The target is an S-adenosylmethionine decarboxylase related protein from Pseudomonadota.

Target sequence: MAVPCTTVRAMQGLHLTADLHGCRCAPRWLLDADALGRACLDAVRAAGLQAVGRLFHSFPATAHGPGGVTATVLLAESHLCIHTWPERRAVTLDVYVCNFGADHSAQAHALMDALLALFEPAGVQRHALRRGAPLVPGDGRHDAADLPHDPFPA

Starting nanobody sequence, with each chain numbered sequentially: DVQLVESGGGLVQPGGSLRLSCAASGFTLRDYFVGWFRQAPGKEREFIGAILRLSDKAYYAISERGRFTISRDNSKNTLYLQMNSLRPEDTAVYYCAALVLLLDPDEFAEFEWYWGQGTLVTVSS

Backbone model:
């Protein structure tokens, strides 16, 4: 059963990002939207998350090489997004879980690491961000130049 | 051959401490998402925490309340669970597990958990 991601009190979502470099995986994982899509759905299942929608799109080839894949899997808990760069053997991806009603942070980490295993990167830059945090009380002194890009500061 | 073998379980009094070990053979723990689960009588298996791939950083389920610490000794290819301030509700079979990618010769990719046999922890007065 899916639980809505919105609430009137607090939402302490976990947003994981990763930039993968020098991926040593078979080329199909960077080029084939259908194959990548099936692998992503299985990774979602194995991580203990529920997919509720998907869209996988292949880009056409260019002068710089074959096109990559851009993808999203909608989760009952929010989403997984991936973009591949076959000409550089690179991937950018993110996993977001809203954590409404239950803590899915462990499953988000499992999903991220499953995808890292699929792509076999030589290097990874990864981050974990808190999302949906309330604004910091008492900090009313600001203008547009002083606001962070995200109105929910860490 | 690939194996995960848990050890260190036993009977302990409430408030006590226990360290569990999970020795891996046939693969390198650092290359996988590896962690600890437990299953109390009559309940579903519950995730405790894990160590991220290619990292020493551990992540924990919120419900454990900071009483447990996971570490990995790469030279011994062994995962540890240090449990402190134990309570009767911590009584369970404790499992170590690794999330494994299975690549079919026909290039299918499947993700499965590979489990140890478990070690029993009983917390009783």
């Amino acid at each position: 059963m899916a639980v809505p991601c919105t609430t009137v009190r607090a939402m302490q979502g976990l947003h994981l990002t990763a930039d993968l470099h020098g991926c040593r995986c078979a080329p199909r994982w960077l080029l084939d939207a259908d194959a990548l899509g099936r692998a992503c759905l299985d990774a979602v299942r194995a991580a203990g998350l529920q997919a509720v929608g998907r869209l996988f799109h292949s880009f056409p080839a260019t002068a710089h090489g074959p096109g990559g894949v851009t993808a999203t899997v909608l989760l009952a808990e929010s989403h997984l997004c991936i973009h591949t760069w076959p000409e550089r053997r690179a991937v950018t991806l993110d996993v977001y879980v809203c954590n409404f009603g239950a803590d899915h942070s462990a499953q988000a980490h499992a999903l991220m690491d499953a995808l890292l295993a699929l792509f076999e990167p030589a290097g990874v830059q990864r981050h974990a961000l808190r999302r949906g945090a309330p604004l910091v009380p008492g900090d009313g002194r600001h203008d547009a130049a002083d606001l962070p890009h995200d109105p929910f500061p860490a | 051959d690939v194996q995960l073998v848990e050890s260190g379980g036993g009977l302990v009094q409430p408030g006590g401490s226990l360290r569990l070990s999970c020795a891996a053979s046939g693969f390198t723990l650092r290359d996988y998402f590896v962690g600890w689960f437990r299953q109390a009588p009559g309940k579903e298996r519950e995730f405790i925490g894990a160590i991220l791939r290619l990292s020493d950083k551990a992540y924990y389920a919120i419900s454990e309340r900071g009483r447990f610490t996971i570490s990995r000794d790469n030279s011994k290819n062994t995962l540890y669970l240090q449990m402190n301030s134990l309570r009767p509700e911590d009584t369970a079979v404790y499992y170590c597990a690794a999330l494994v990618l299975l690549l079919d010769p026909d290039e299918f990719a499947e993700f499965e958990w590979y489990w140890g046999q478990g070690t029993l922890v009983t917390v009783s007065s």

All structures and binding outcomes here are computed predictions, and none has been tested by experiment.

## Trial 1

Q: Are the binder replacements L101I, E107G and E110K bad news for binding?

A: No, predicted binding improves on the starting design. This variant becomes the parent, the best design so far and the basis for the next trial.

All three sit in CDR3. I101 keeps leucine's hydrophobic contacts with target A117 and L118. G107 gives up a salt bridge to target R28 but retains the backbone hydrogen bond, and position 110 only grazes target D42 with either charge. Binder Y32, F108 and F111 gain contacts with target A117, A35 and A39, respectively. Broader packing may explain the gain, though no single replacement can be credited.

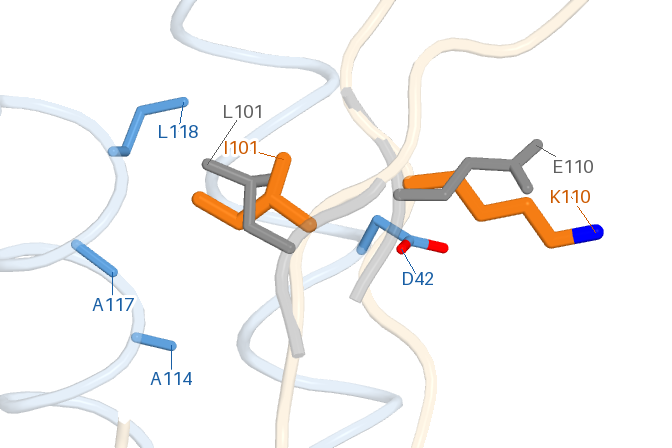
L101I and E110K near target D42, A117 and L118, with old side chains gray, new ones orange and target residues blue. Only one of the repeated predictions is pictured each time, with dashes for its possible hydrogen bonds; the text goes by what most predictions agree on, which may be fewer bonds.

## Trial 2

Q: Is L52S something I'd regret ordering?

A: No, it is predicted to improve binding, and it joins the parent.

In CDR2, a leucine resting against target H109 becomes a serine that hydrogen-bonds to target D113. A small hydroxyl plausibly suits that carboxylate in this setting. Nearby, binder L54 takes over contact with target L116 from binder R53, which, like Y32, loses some packing.

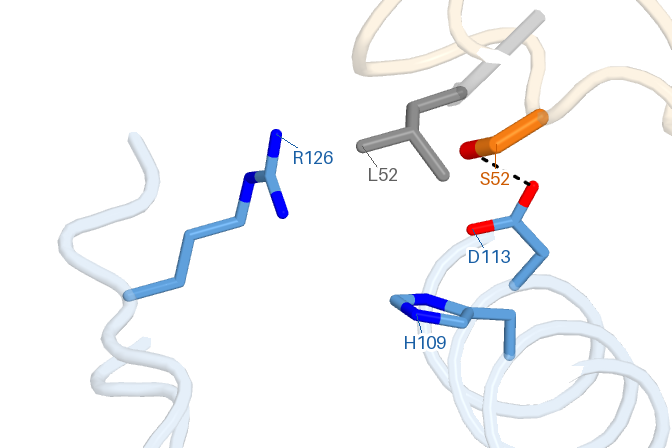
L52S beside target H109, D113 and R126.

## Trial 3

Q: Were the binder to carry R53Y and G107D, how would it fare?

A: Far worse than the parent, by prediction, so neither is kept.

The CDR2 tyrosine spreads across target D113, L116, A117 and P121, but the pose shifts and binder S52 loses its hydrogen bond. In CDR3, D107 loses glycine's backbone bond to target R28, despite bringing a complementary charge. The lost bonds may outweigh the ring's added contacts.

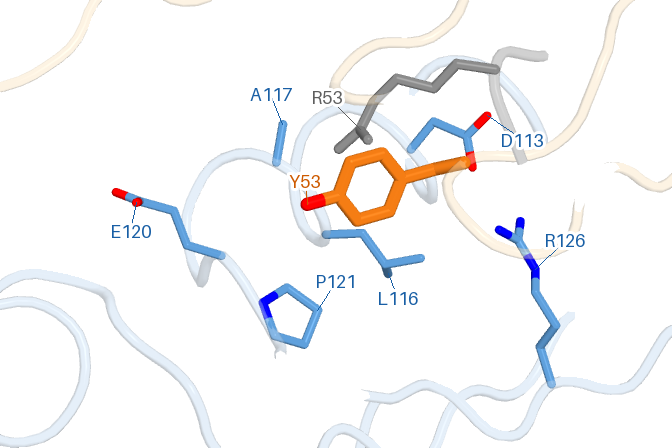
R53Y among target D113, L116, A117 and P121.

## Trial 4

Q: Would a variant with S52T, L99F and K110R bind less well than the parent?

A: Yes, it is expected to bind far less well, and the parent stands.

Threonine keeps a hydroxyl at binder position 52, yet the hydrogen bond to target D113 disappears. In CDR3, F99 reaches target A46, A47 and A110 as well as A114, while R110, like lysine, hardly meets target D42. The lost bond or crowding by the larger ring could be responsible.

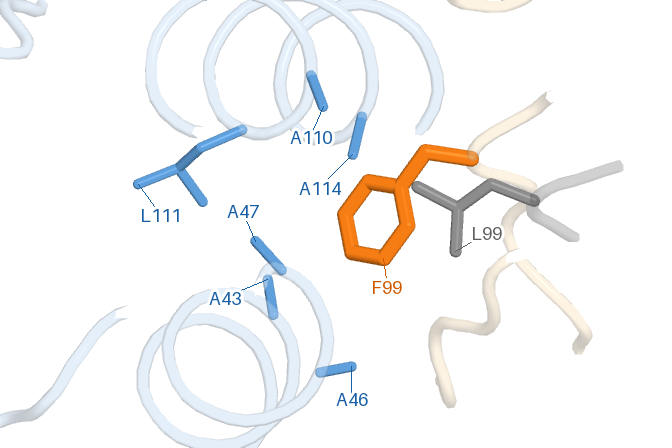
L99F with target A46, A47, A110 and A114.

## Trial 5

Q: What's the effect of L99K, Y59K and E112D on binding, in brief?

A: Strongly negative, as modelled. All three are dropped.

In the parent, Y59 in CDR2 lies against target A106 and H109, L99 meets target A114, and E112 in CDR3 brushes target R45. The variant cannot be placed reliably on the target, so its contacts are unknown. Putting charged lysines against largely nonpolar surfaces is one plausible cost.

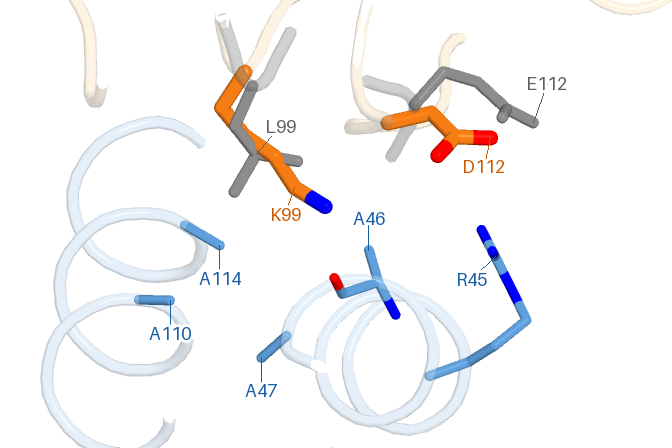
L99K and E112D, laid onto the parent's pose, near target R45, A46 and A114.

## Trial 6

Q: Does the binder gain or lose affinity with S52H and E112D?

A: It loses a great deal of predicted affinity, so the parent stays.

Binder H52 still hydrogen-bonds to target D113 and also leans on H109. However, binder F33 loses target H109, and binder L54 loses target L116, suggesting that the imidazole disturbs its neighbours. The shorter D112 also gives up a faint contact with target R45, so the cause is not isolated.

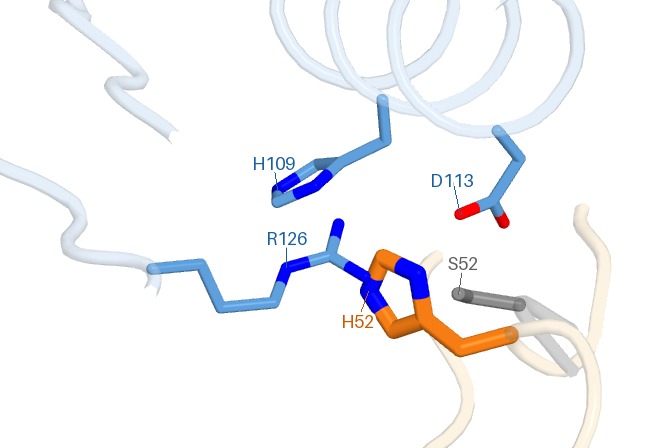
S52H beside target H109, D113 and R126.

## Trial 7

Q: Do R53Y, A58T and E112Q spell trouble for binding?

A: Yes, predicted binding suffers, and none is carried forward.

Binder Y53 again covers more of the target around L116 and P121, and again binder S52 loses its bond to target D113. Position 58 in CDR2 makes no lasting contact before or after, and Q112 loses the light touch on target R45. The recurring pattern suggests that tyrosine unsettles CDR2.

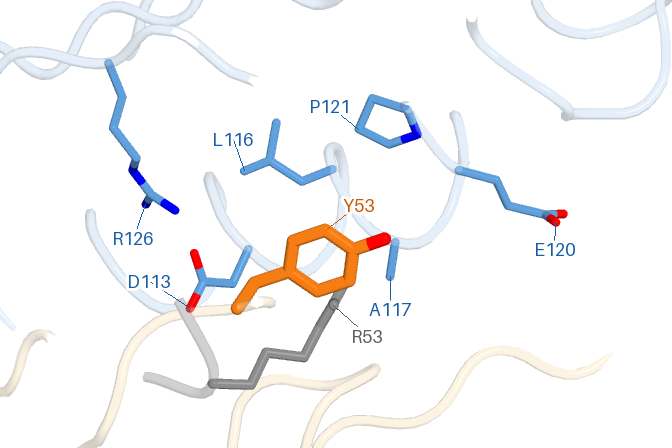
R53Y with target D113, L116, A117 and P121.

## Trial 8

Q: Would I regret ordering G107N?

A: Not really; predicted binding is about the same. The parent keeps its glycine.

Both residues hydrogen-bond to target R28 through the backbone, which probably explains the tolerance. That may not extend to every side chain, since the variant with aspartate here, alongside R53Y, loses the bond.

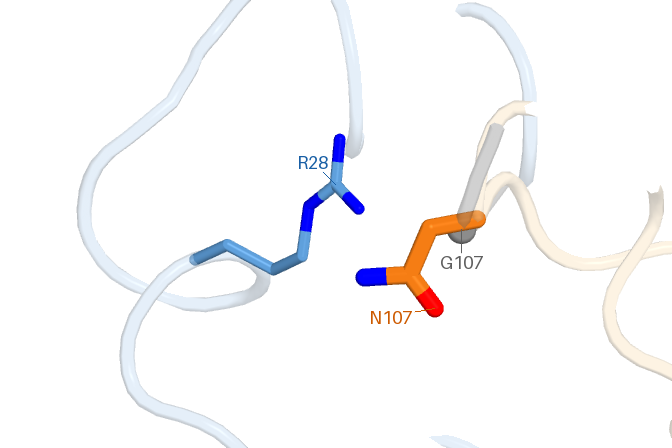
G107N next to target R28.

## Trial 9

Q: How would a binder with F33I and S52L fare relative to the parent?

A: Far better, according to the prediction, and it becomes the new parent.

In CDR1, I33 keeps phenylalanine's contacts with target A110 and D113 and trades H109 for A114. Binder L52 gives up serine's hydrogen bond but covers target H109 and D113, while binder R53 gains a salt bridge to D113.

Serine outranks leucine when position 33 is phenylalanine, so the preference at 52 may depend on that neighbour, with the smaller isoleucine leaving room for leucine. F33I is not tested alone, so this remains an inference.

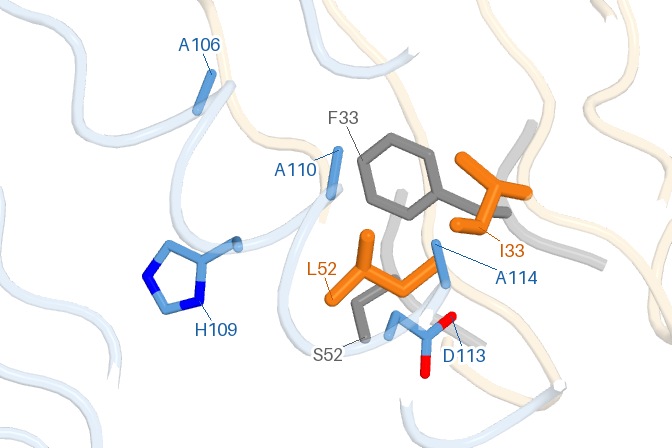
F33I and S52L against target H109, A110, D113 and A114.

## Trial 10

Q: Would R53Y on its own make the binder hold the target less well?

A: Yes, much less well in the model, so arginine stays.

Tyrosine preserves the backbone bond to target D113 and adds contacts with L116 and R126, but a neutral ring cannot form the salt bridge. Binder I33 also loses target A110. Charge probably matters, though fit may too, since the tyrosine variants also trail the previous parent, which lacks that bridge.

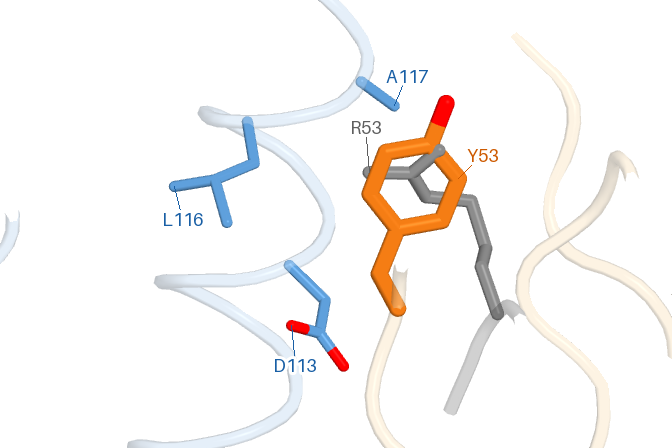
R53Y near target D113, L116 and A117.

## Trial 11

Q: In short, what do I33V and I101L do to binding?

A: The computed effect is strongly negative, and both isoleucines are retained.

Binder V33, one carbon smaller, keeps target D113 but no longer reaches A110 or A114. Binder L101, branched differently from isoleucine, holds target L118 but loses A117. Both lose contact with alanines, whose short side chains probably demand a closely matched partner.

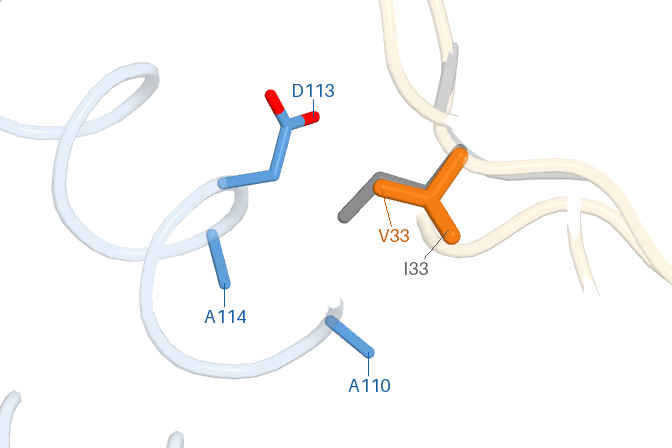
I33V facing target A110, D113 and A114.

## Trial 12

Q: Is affinity gained or lost with R53V and Y59Q?

A: Predicted affinity falls sharply, leaving the parent unchanged.

No dependable model of the complex emerges. Valine cannot reproduce arginine's salt bridge to target D113, and glutamine lacks the ring that tyrosine offers target A106 and H109. Either CDR2 change could account for the decline.

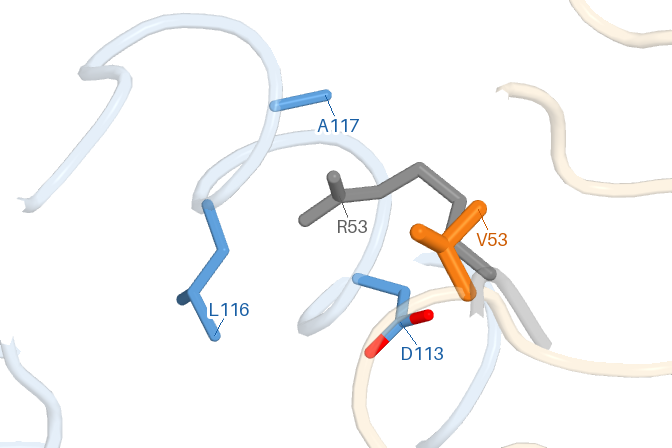
R53V with target D113, L116 and A117.

## Trial 13

Q: Are R53Q and L99M bad news for binding?

A: Yes, binding is predicted to suffer badly, and neither is adopted.

This variant's placement is also too uncertain to read contacts from. The parent's L99 only skims target A46 and A114, so the likelier cause is neutral glutamine replacing the charge opposite target D113. A cost from methionine cannot be excluded.

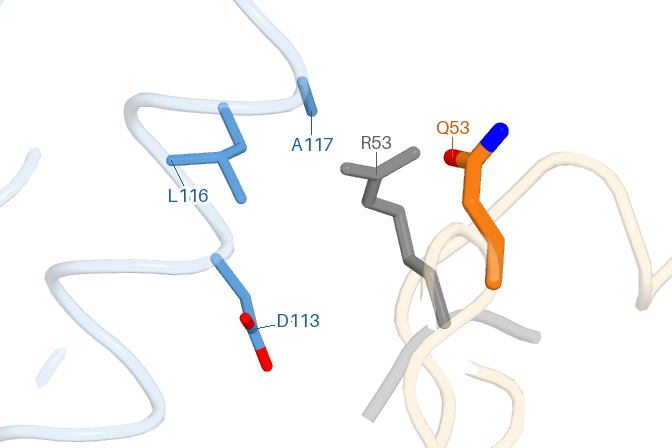
R53Q with target D113, L116 and A117.

## Trial 14

Q: Is W113V an order I'd come to regret?

A: Probably; expected binding gets far worse, so tryptophan remains.

Binder W113 in CDR3 hydrogen-bonds to the backbone of target A46. Valine has neither the indole NH nor its bulk, and the variant finds no convincing position on the target. The bond may be an anchor, or the ring may support the loop's shape.

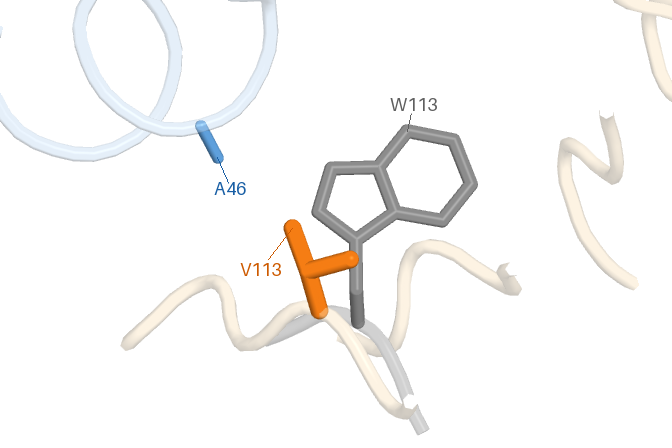
W113V beside target A46.

## Trial 15

Q: Were the binder to carry Y59F and I101F, how would it compare with the parent?

A: It is predicted to fare far worse, and both are discarded.

Y59F removes a hydroxyl near target A106 and H109, while I101F puts a rigid ring where isoleucine meets target A117 and L118. Crowding is plausible, but without a trustworthy structure, contacts cannot settle the cause.

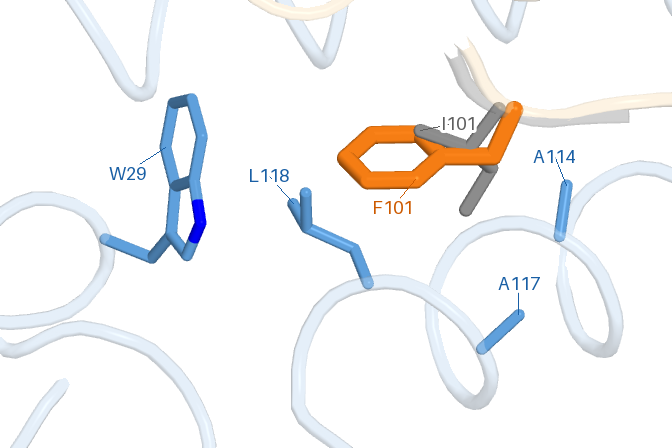
I101F near target W29, A117 and L118.

## What the target favors

The best design overall comes from trial 9, with far better predicted binding than the start. It carries F33I, L101I, E107G and E110K, with leucine back at position 52.

Final sequence: DVQLVESGGGLVQPGGSLRLSCAASGFTLRDYIVGWFRQAPGKEREFIGAILRLSDKAYYAISERGRFTISRDNSKNTLYLQMNSLRPEDTAVYYCAALVILLDPDGFAKFEWYWGQGTLVTVSS

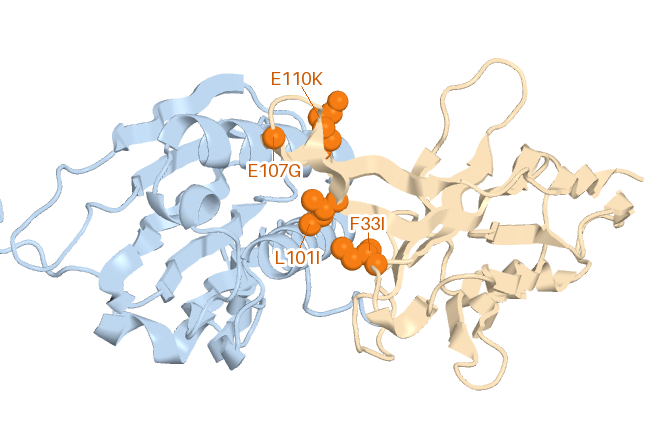
The final complex, with the target pale blue, the binder pale orange and side chains that differ from the start as orange spheres.

The predictions favor closely fitted, largely hydrophobic side chains along the target helix from A106 to L118: isoleucine at binder positions 33 and 101, leucine at 52 when paired with I33, Y59 and framework F47. Arginine at 53 supplies a positive partner for target D113.

In CDR3, the predictions favor tryptophan at 113, bonded to the backbone of target A46, and accept glycine or asparagine at 107 for the backbone bond to target R28. Binder F111 nestles among target A39, D42, A43, A114 and L118, binder F108 meets target A35 and R38, and binder L103 and A109 cover target W29, although no trial varies these four.

The predictions argue against tyrosine at binder position 53 and valine at 113. Less certainly, because the replacements come in combination, they also disfavor other neutral residues at 53, valine at 33, threonine or histidine at 52, leucine or phenylalanine at 101, and replacing Y59 or L99.